Biochemist: The target is a fungal N-terminal domain-containing protein from Aspergillaceae, possibly just one domain of it.

Target sequence: MEERNQNIVDYNESLRKISNSLENALKTFGPSSRQYQTIIEMLKDCLQDLENESQQQSTAQVIDADTLSIAMGFLEIGK

Starting nanobody: QVQLVESGGGLVQAGGSLRLSCAASGRTLLTNVMGWFRQAPGKERESVAAISLLSGRTHYADSVKGRFTISRDNSKNTVYLQMNSLKPEDTAVYYCAAGLFTISDYESDYKYWGQGTQVTVSS

Here is the predicted structure of the unmutated complex.
């Protein structure tokens, strides 16, 4: 579990966890709920950090395209 | 670094048409929205049109609805603004902008900006 002690974010894992939480909150509370929207803000924060790190070339992580696509899909729900 | 480069601006008679292009270069991992803003002399920059790169959903300012069409190519690296039935009041510098999340009228929601291209519509 050395990754959690080095200030290195595993974006694939983070995006999967956030996506799972979004799916559960969507089912339980609906897309307009405060609970769902709070997790949407967590997704936005995670994506912002990923973009900033990729522009600074400060991460060598290969982001799984399917994981990213699923997470980004939640931004369009209820639109 | 992501860079946006506009092209296609120029001088055109009222009633004419222009097609603006915006090419993104560099790493574009997380741009979900692209759009066009414009700024006329002495005026604040205003939203013109935007497109979601995920859904293809579009949004237009009221002043351009029915005349302008935003679209994108299959590569997701280039966005177009087809401008028809141009009027002198469309004269402005047009800026391409890219954002990470959703369509917005607010400049602050767009992270990357082009240098602008001049569109001049003569009467």
């Amino acid at each position: 579990m050395e990754e959690r002690n080095q200030n290195i974010v595993d974006y694939n894992e983070s995006l999967r966890k956030i996506s799972n939480s979004l799916e559960n909150a969507l089912k339980t509370f609906g897309p307009s709920s405060r609970q769902y929207q709070t997790i949407i803000e967590m997704l936005k924060d995670c994506l912002q950090d990923l973009e900033n790190e990729s522009q600074q070339q400060s991460t060598a992580q290969v982001i799984d395209a399917d994981t990213l696509s699923i997470a980004m899909g939640f931004l369009e729900i209820g639109k | 670094q992501v860079q946006l480069v506009e092209s296609g601006g120029g001088l055109v008679q009222a009633g004419g048409s222009l097609r603006l292009s915006c090419a993104a270069s560099g790493r574009t991992l997380l741009t979900n929205v692209m759009g066009w803003f414009r700024q006329a002399p002495g005026k604040e920059r205003e939203s013109v049109a935007a497109i979601s790169l995920l859904s293809g959903r579009t949004h237009y300012a009221d002043s351009v609805k029915g005349r302008f069409t935003i679209s994108r190519d299959n590569s997701k690296n280039t966005v177009y603004l087809q401008m028809n039935s141009l009027k002198p009041e469309d004269t402005a510098v047009y800026y391409c902008a890219a954002g990470l999340f959703t369509i917005s009228d607010y400049e602050s929601d767009y992270k990357y900006w082009g240098q602008g291209t001049q569109v001049t519509v003569s009467s």

Which site are we looking at?

Structural biologist: A mostly helical surface between target residues K44 and K79, mixing charged, polar and hydrophobic side chains. Numbering runs sequentially along each chain, with no antibody scheme. All structures and binding outcomes here are computed, not measured.

Biochemist: Each candidate is compared with the reference, the best design so far, which at first is the starting nanobody. What does S52G/L54V in its CDR2 do?

Structural biologist: It ranks worse. The swaps remove a hydroxyl and shorten a hydrophobic side chain. Neither this candidate nor the starting nanobody has a reliable placement on the target, so no contact can explain the drop.

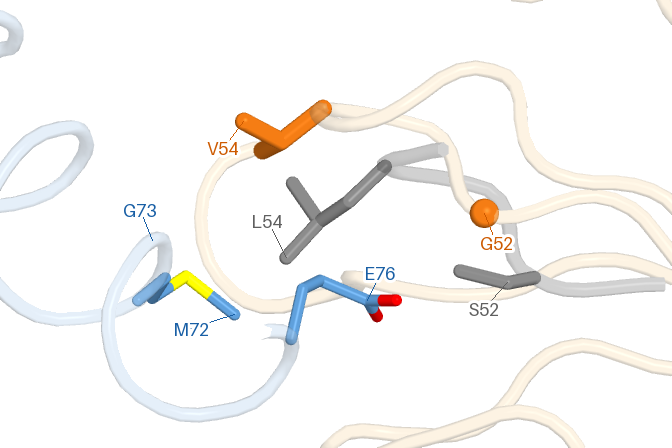
S52G/L54V near target M72, G73 and E76, with old side chains gray, new ones orange and target residues blue. Only one of the repeated predictions is pictured each time, with dashes for its possible hydrogen bonds; only those that persist from model to model count as bonds in the text.

Biochemist: And R27S/T102Q, in CDR1 and CDR3?

Structural biologist: That is predicted to be tolerated, with no real gain. CDR1 loses a positive charge and CDR3 gets a longer polar side chain, but the pose stays uncertain and the reference stands.

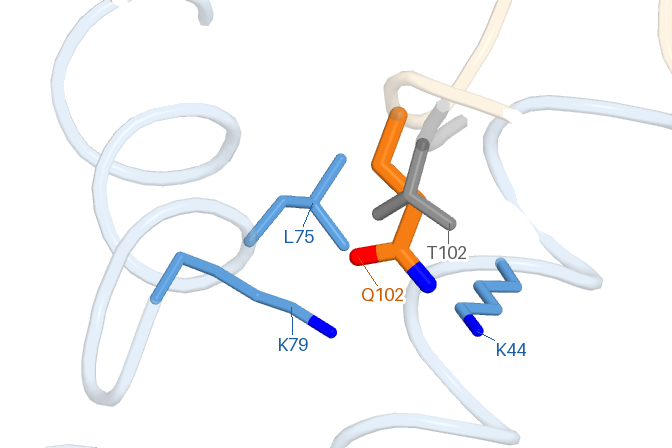
T102Q with target K44, L75 and K79.

Biochemist: What about L30R/R57D?

Structural biologist: The pair is predicted to impair binding. It puts a charge in place of a CDR1 leucine and reverses a charge in CDR2. Without a dependable pose, either could be responsible.

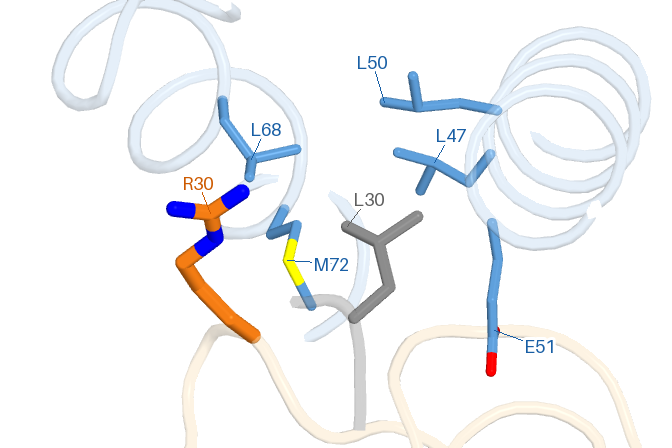
L30R with target L47, L50, E51, L68 and M72.

Biochemist: How does S55G fare alone?

Structural biologist: It ranks worse. Glycine lacks the hydroxyl and may loosen CDR2, though that is inference from chemistry, with no trustworthy contacts behind it.

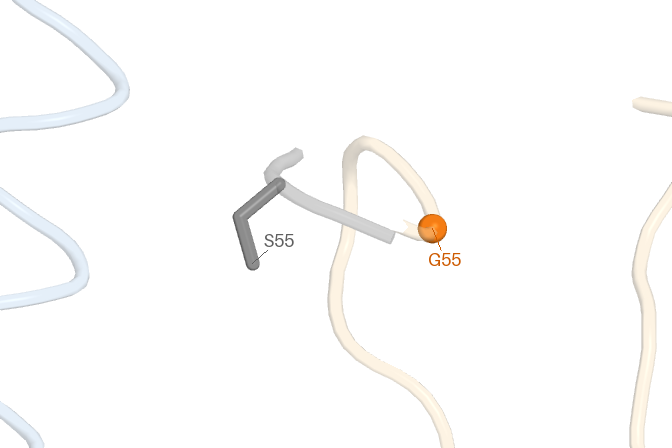
S55G, with the old binder laid onto the new pose and no target residue near enough to draw.

Biochemist: Suppose CDR1 carries R27L/N32W.

Structural biologist: We would expect a weaker binder. Both side chains become more hydrophobic, yet the extra greasy surface does not settle the nanobody onto a site.

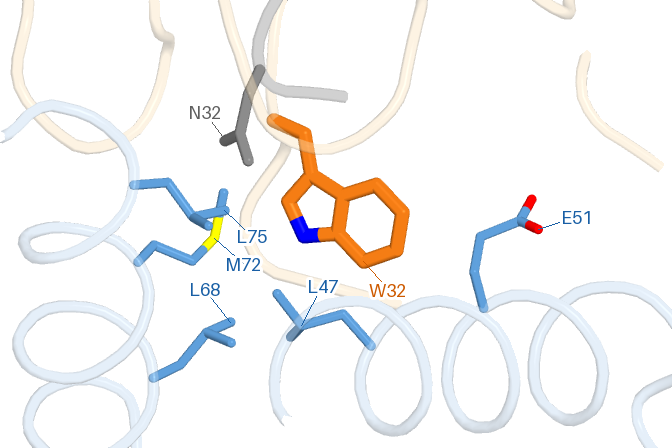
N32W with target L47, E51, L68, M72 and L75.

Biochemist: And K111Y/Y112R, at the end of CDR3?

Structural biologist: It is predicted to be damaging. The positive charge and the aromatic ring effectively trade places, and the placement remains too unsure to say why that hurts.

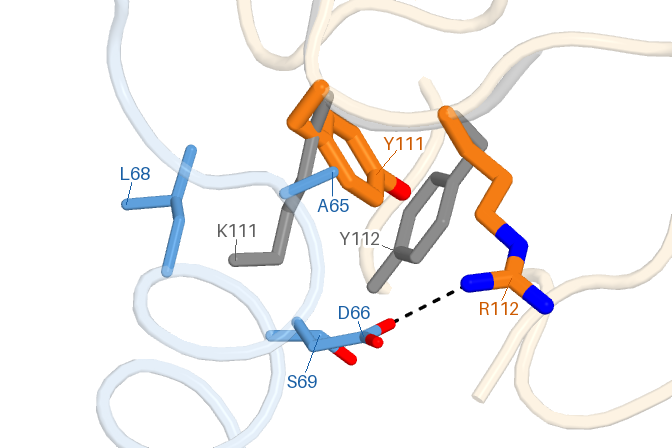
K111Y/Y112R near target A65, D66, L68 and S69, with the old binder laid onto the new pose.

Biochemist: What happens with R57E/Y112H?

Structural biologist: Affinity is expected to fall. This reverses the charge at binder position 57 again and gives 112 a smaller, more polar ring. Their effects cannot be separated.

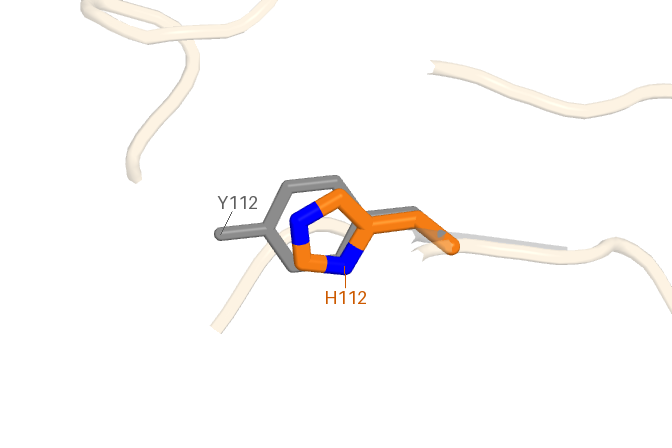
Y112H, with the old binder laid onto the new pose and no target residue within drawing range.

Biochemist: How about L100Y/F101R in CDR3?

Structural biologist: That candidate ranks worse. Adjacent hydrophobic residues become a polar aromatic and a cation, which might spoil a packing surface, but no credible pose shows it.

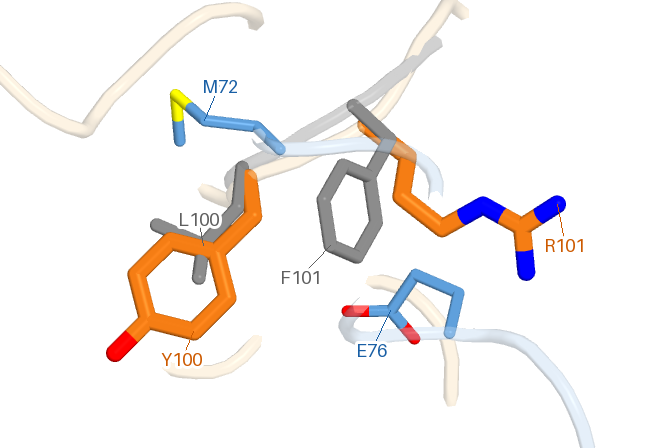
L100Y/F101R near target M72 and E76, with the old binder laid onto the new pose.

Biochemist: What of L30A/Y112D?

Structural biologist: These swaps are expected to reduce affinity, and the pose is still unresolved. Both strip away bulk. Every candidate so far that replaces Y112 ranks worse, though always with another swap alongside.

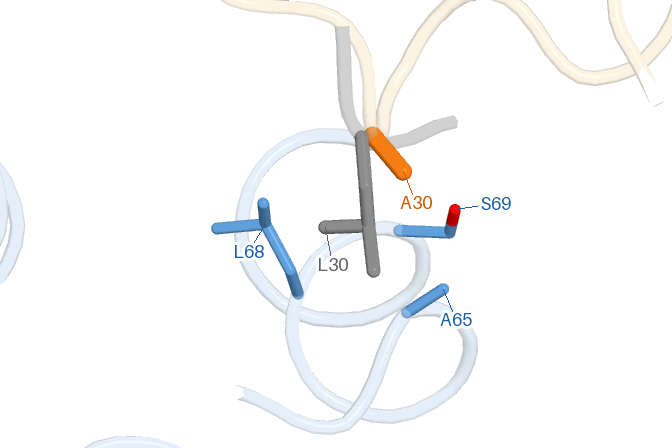
L30A near target A65, L68 and S69, with the old binder laid onto the new pose.

Biochemist: And N32K by itself?

Structural biologist: It ranks about level with the reference. This CDR1 position appears to accept a long, charged side chain, but the nanobody is no more clearly placed, and the swap is not kept.

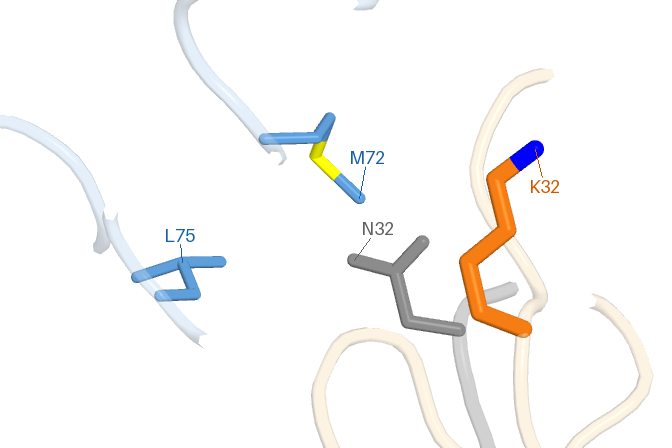
N32K with target M72 and L75.

Biochemist: What does L100H do?

Structural biologist: It is predicted to impair binding. As a lone swap, it suggests that leucine suits this CDR3 position better than a polar ring does, although there are no reliable contacts to compare.

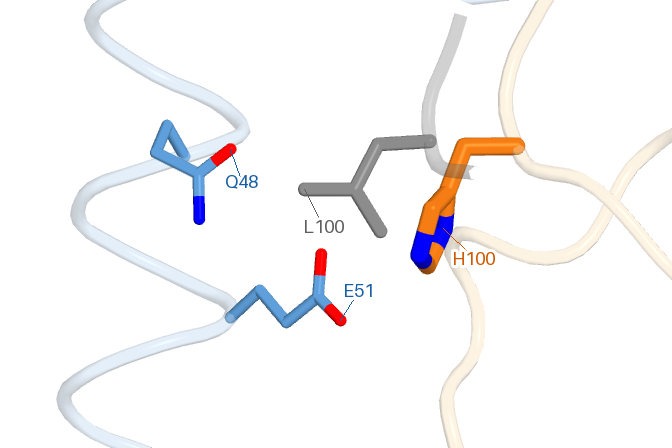
L100H with target Q48 and E51.

Biochemist: How does S52N/T102W compare?

Structural biologist: It ranks worse, so the starting nanobody remains the reference. Small hydroxyl side chains give way to an amide and a bulky indole, with no convincing pose to reveal which matters.

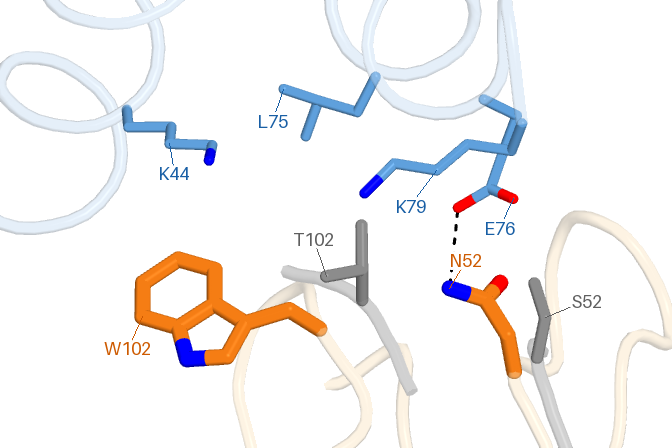
S52N/T102W with target K44, L75, E76 and K79.

Biochemist: And L30Y/L54Q, across CDR1 and CDR2?

Structural biologist: This is predicted to improve binding, and it becomes the reference. A defined pose now appears. The binder's Y30 rests against target L50, E51, I63 and L68, a largely hydrophobic patch that suits a broad ring. Its Q54 hydrogen-bonds to S69, including the backbone, and lies against G73 and E76. Leucine's side chain cannot make such bonds. Both swaps look useful, but neither is isolated.

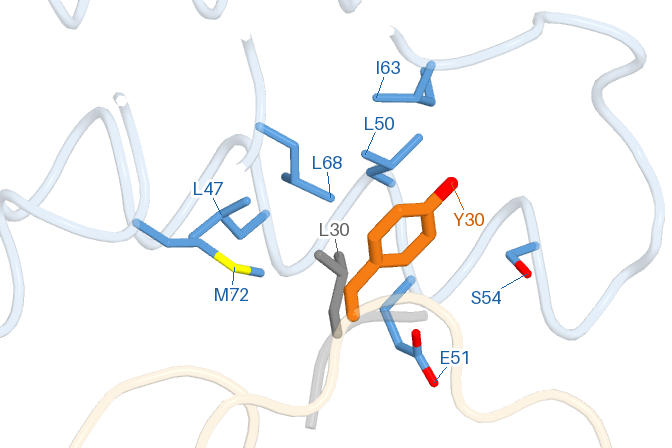
L30Y with target L50, E51, I63, L68 and their neighbors.

Biochemist: On that reference, what does T28Q/T102E do?

Structural biologist: It is expected to enhance affinity greatly, and both swaps carry forward. In CDR3, T102 leans on target L75, whereas E102 forms a salt bridge with target K44. In CDR1, T28 has no persistent contact, while Q28 makes backbone hydrogen bonding with target S54 and Q55.

The binder also settles differently: V2 and R27 reach target Q55, and R27 meets Q57. Meanwhile Y30 and K111 stop packing against target E51, and Q54 leaves E76. Charge pairing is a plausible source of the gain, but the anchoring of CDR1 may contribute too.

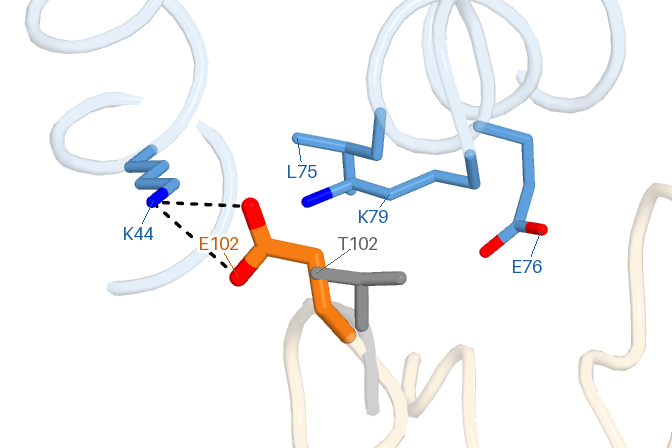
T102E with target K44, L75, E76 and K79.

Biochemist: What about S52Q/E102L?

Structural biologist: It ranks far worse, and the pose is no longer dependable. In the reference, S52 hydrogen-bonds to target E76 and E102 pairs with K44. Leucine cannot make that salt bridge, which fits the idea that the acid matters, though glutamine at 52 may share the blame.

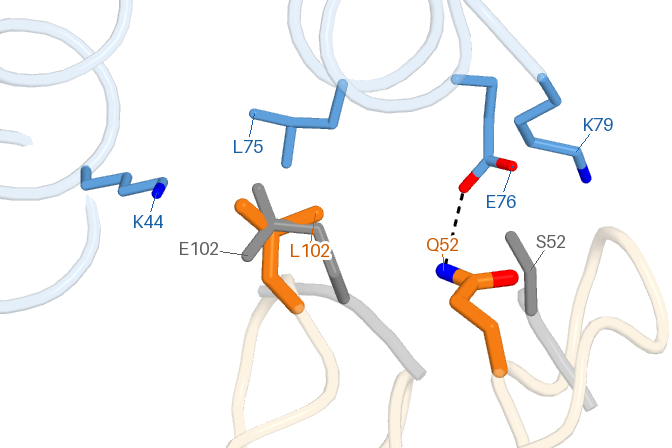
S52Q/E102L with target K44, L75, E76 and K79.

Biochemist: And S52F alone?

Structural biologist: That is predicted to be advantageous, giving a new reference. Serine's hydrogen bond to target E76 is replaced by a ring packed against the same residue. The binder's R57 switches from packing on target K79 to hydrogen-bonding with its backbone, and E102 now lies against K79. Packing is lost between binder Q54 and target G73, and between binder S55 and target E76.

So the serine's bond is dispensable. Perhaps a flat, nonpolar ring covers the glutamate's carbon chain in a way that glycine, asparagine and glutamine cannot, though those appear only in paired swaps.

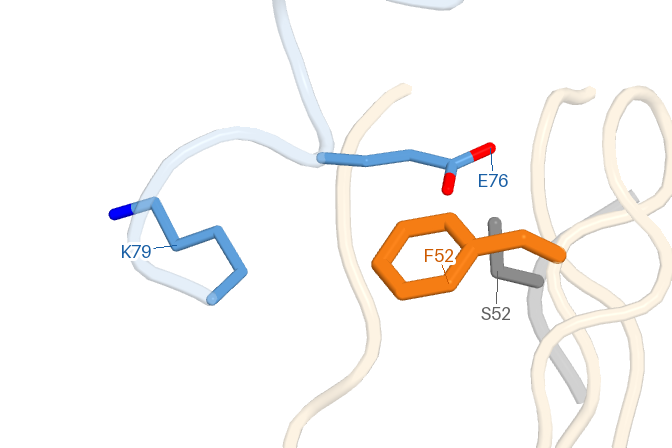
S52F with target E76 and K79.

Biochemist: How does T31I/F101Y do?

Structural biologist: We expect a stronger binder, and it takes over as the reference. In CDR3, Y101 keeps phenylalanine's packing on target K44 and L75 and adds a hydrogen bond to the K44 backbone. In CDR1, position 31 only grazes target M72, whether threonine or isoleucine. The added hydroxyl is the more visible explanation, but isoleucine's share is unknown.

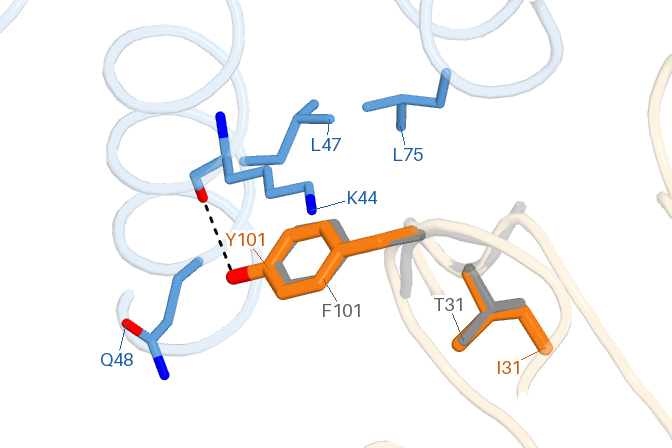
T31I/F101Y with target K44, L47, Q48 and L75.

Biochemist: And I31F?

Structural biologist: It is predicted to be severely damaging. Like isoleucine, phenylalanine just brushes target M72, so its own contact explains little. The changes lie elsewhere. The binder's Q28 loses its backbone hydrogen bond with target S54 and instead packs on I63 and bonds to its backbone. Y30 loses its backbone hydrogen bond with target E51, V2 leaves Q55, and R57 regains packing on K79. I infer that the larger ring pushes CDR1 out of a favorable arrangement.

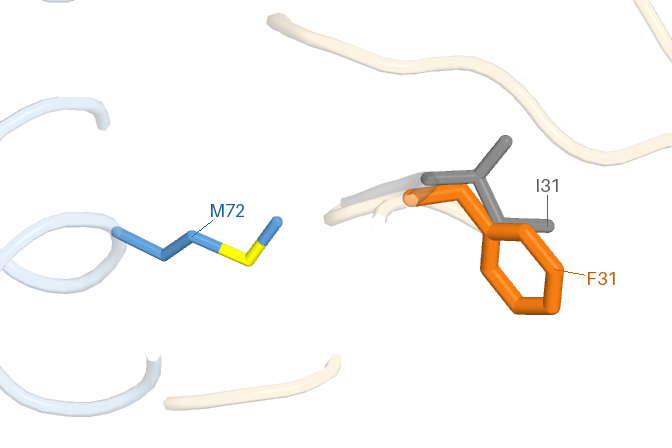
I31F with target M72.

Biochemist: Which design is best overall?

Structural biologist: The one carrying T28Q/L30Y/T31I/S52F/L54Q/F101Y/T102E. It ranks far better than the start, and its interface is predicted with confidence.

Final sequence: QVQLVESGGGLVQAGGSLRLSCAASGRQLYINVMGWFRQAPGKERESVAAIFLQSGRTHYADSVKGRFTISRDNSKNTVYLQMNSLKPEDTAVYYCAAGLYEISDYESDYKYWGQGTQVTVSS

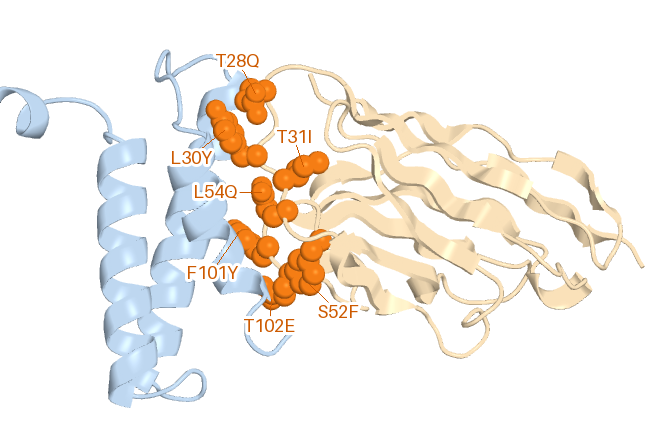
The whole final complex, with the target pale blue, the binder pale orange and side chains that differ from the start as orange spheres.

Biochemist: What does this target want from a binder, then?

Structural biologist: In CDR1, the predictions favor an aromatic at 30 against target L50, I63 and L68, with backbone hydrogen bonding from positions 28 and 30 to target S54, Q55 and E51. Position 31 does best with a modest side chain such as isoleucine.

In CDR2, they favor a ring at 52 over target E76 and a polar amide at 54 for target S69. The original S55 hydrogen-bonds to E76, while R57 forms a salt bridge with it and bonds to the K79 backbone.

In CDR3, they favor tyrosine at 101 and an acid at 102, both engaging target K44. The original L100 packs against target Q48 and E51, and K111 and Y112 hydrogen-bond to target N52 and E51 respectively. Several of these preferences rest on paired swaps, so they are less certain than the one for F52.

The clearest things to avoid are phenylalanine at 31, glycine at 55 and histidine at 100. With less certainty, the predictions also argue against placing an acid at 57, whose partner is the acidic E76, replacing Y112, or giving up the negative charge at 102.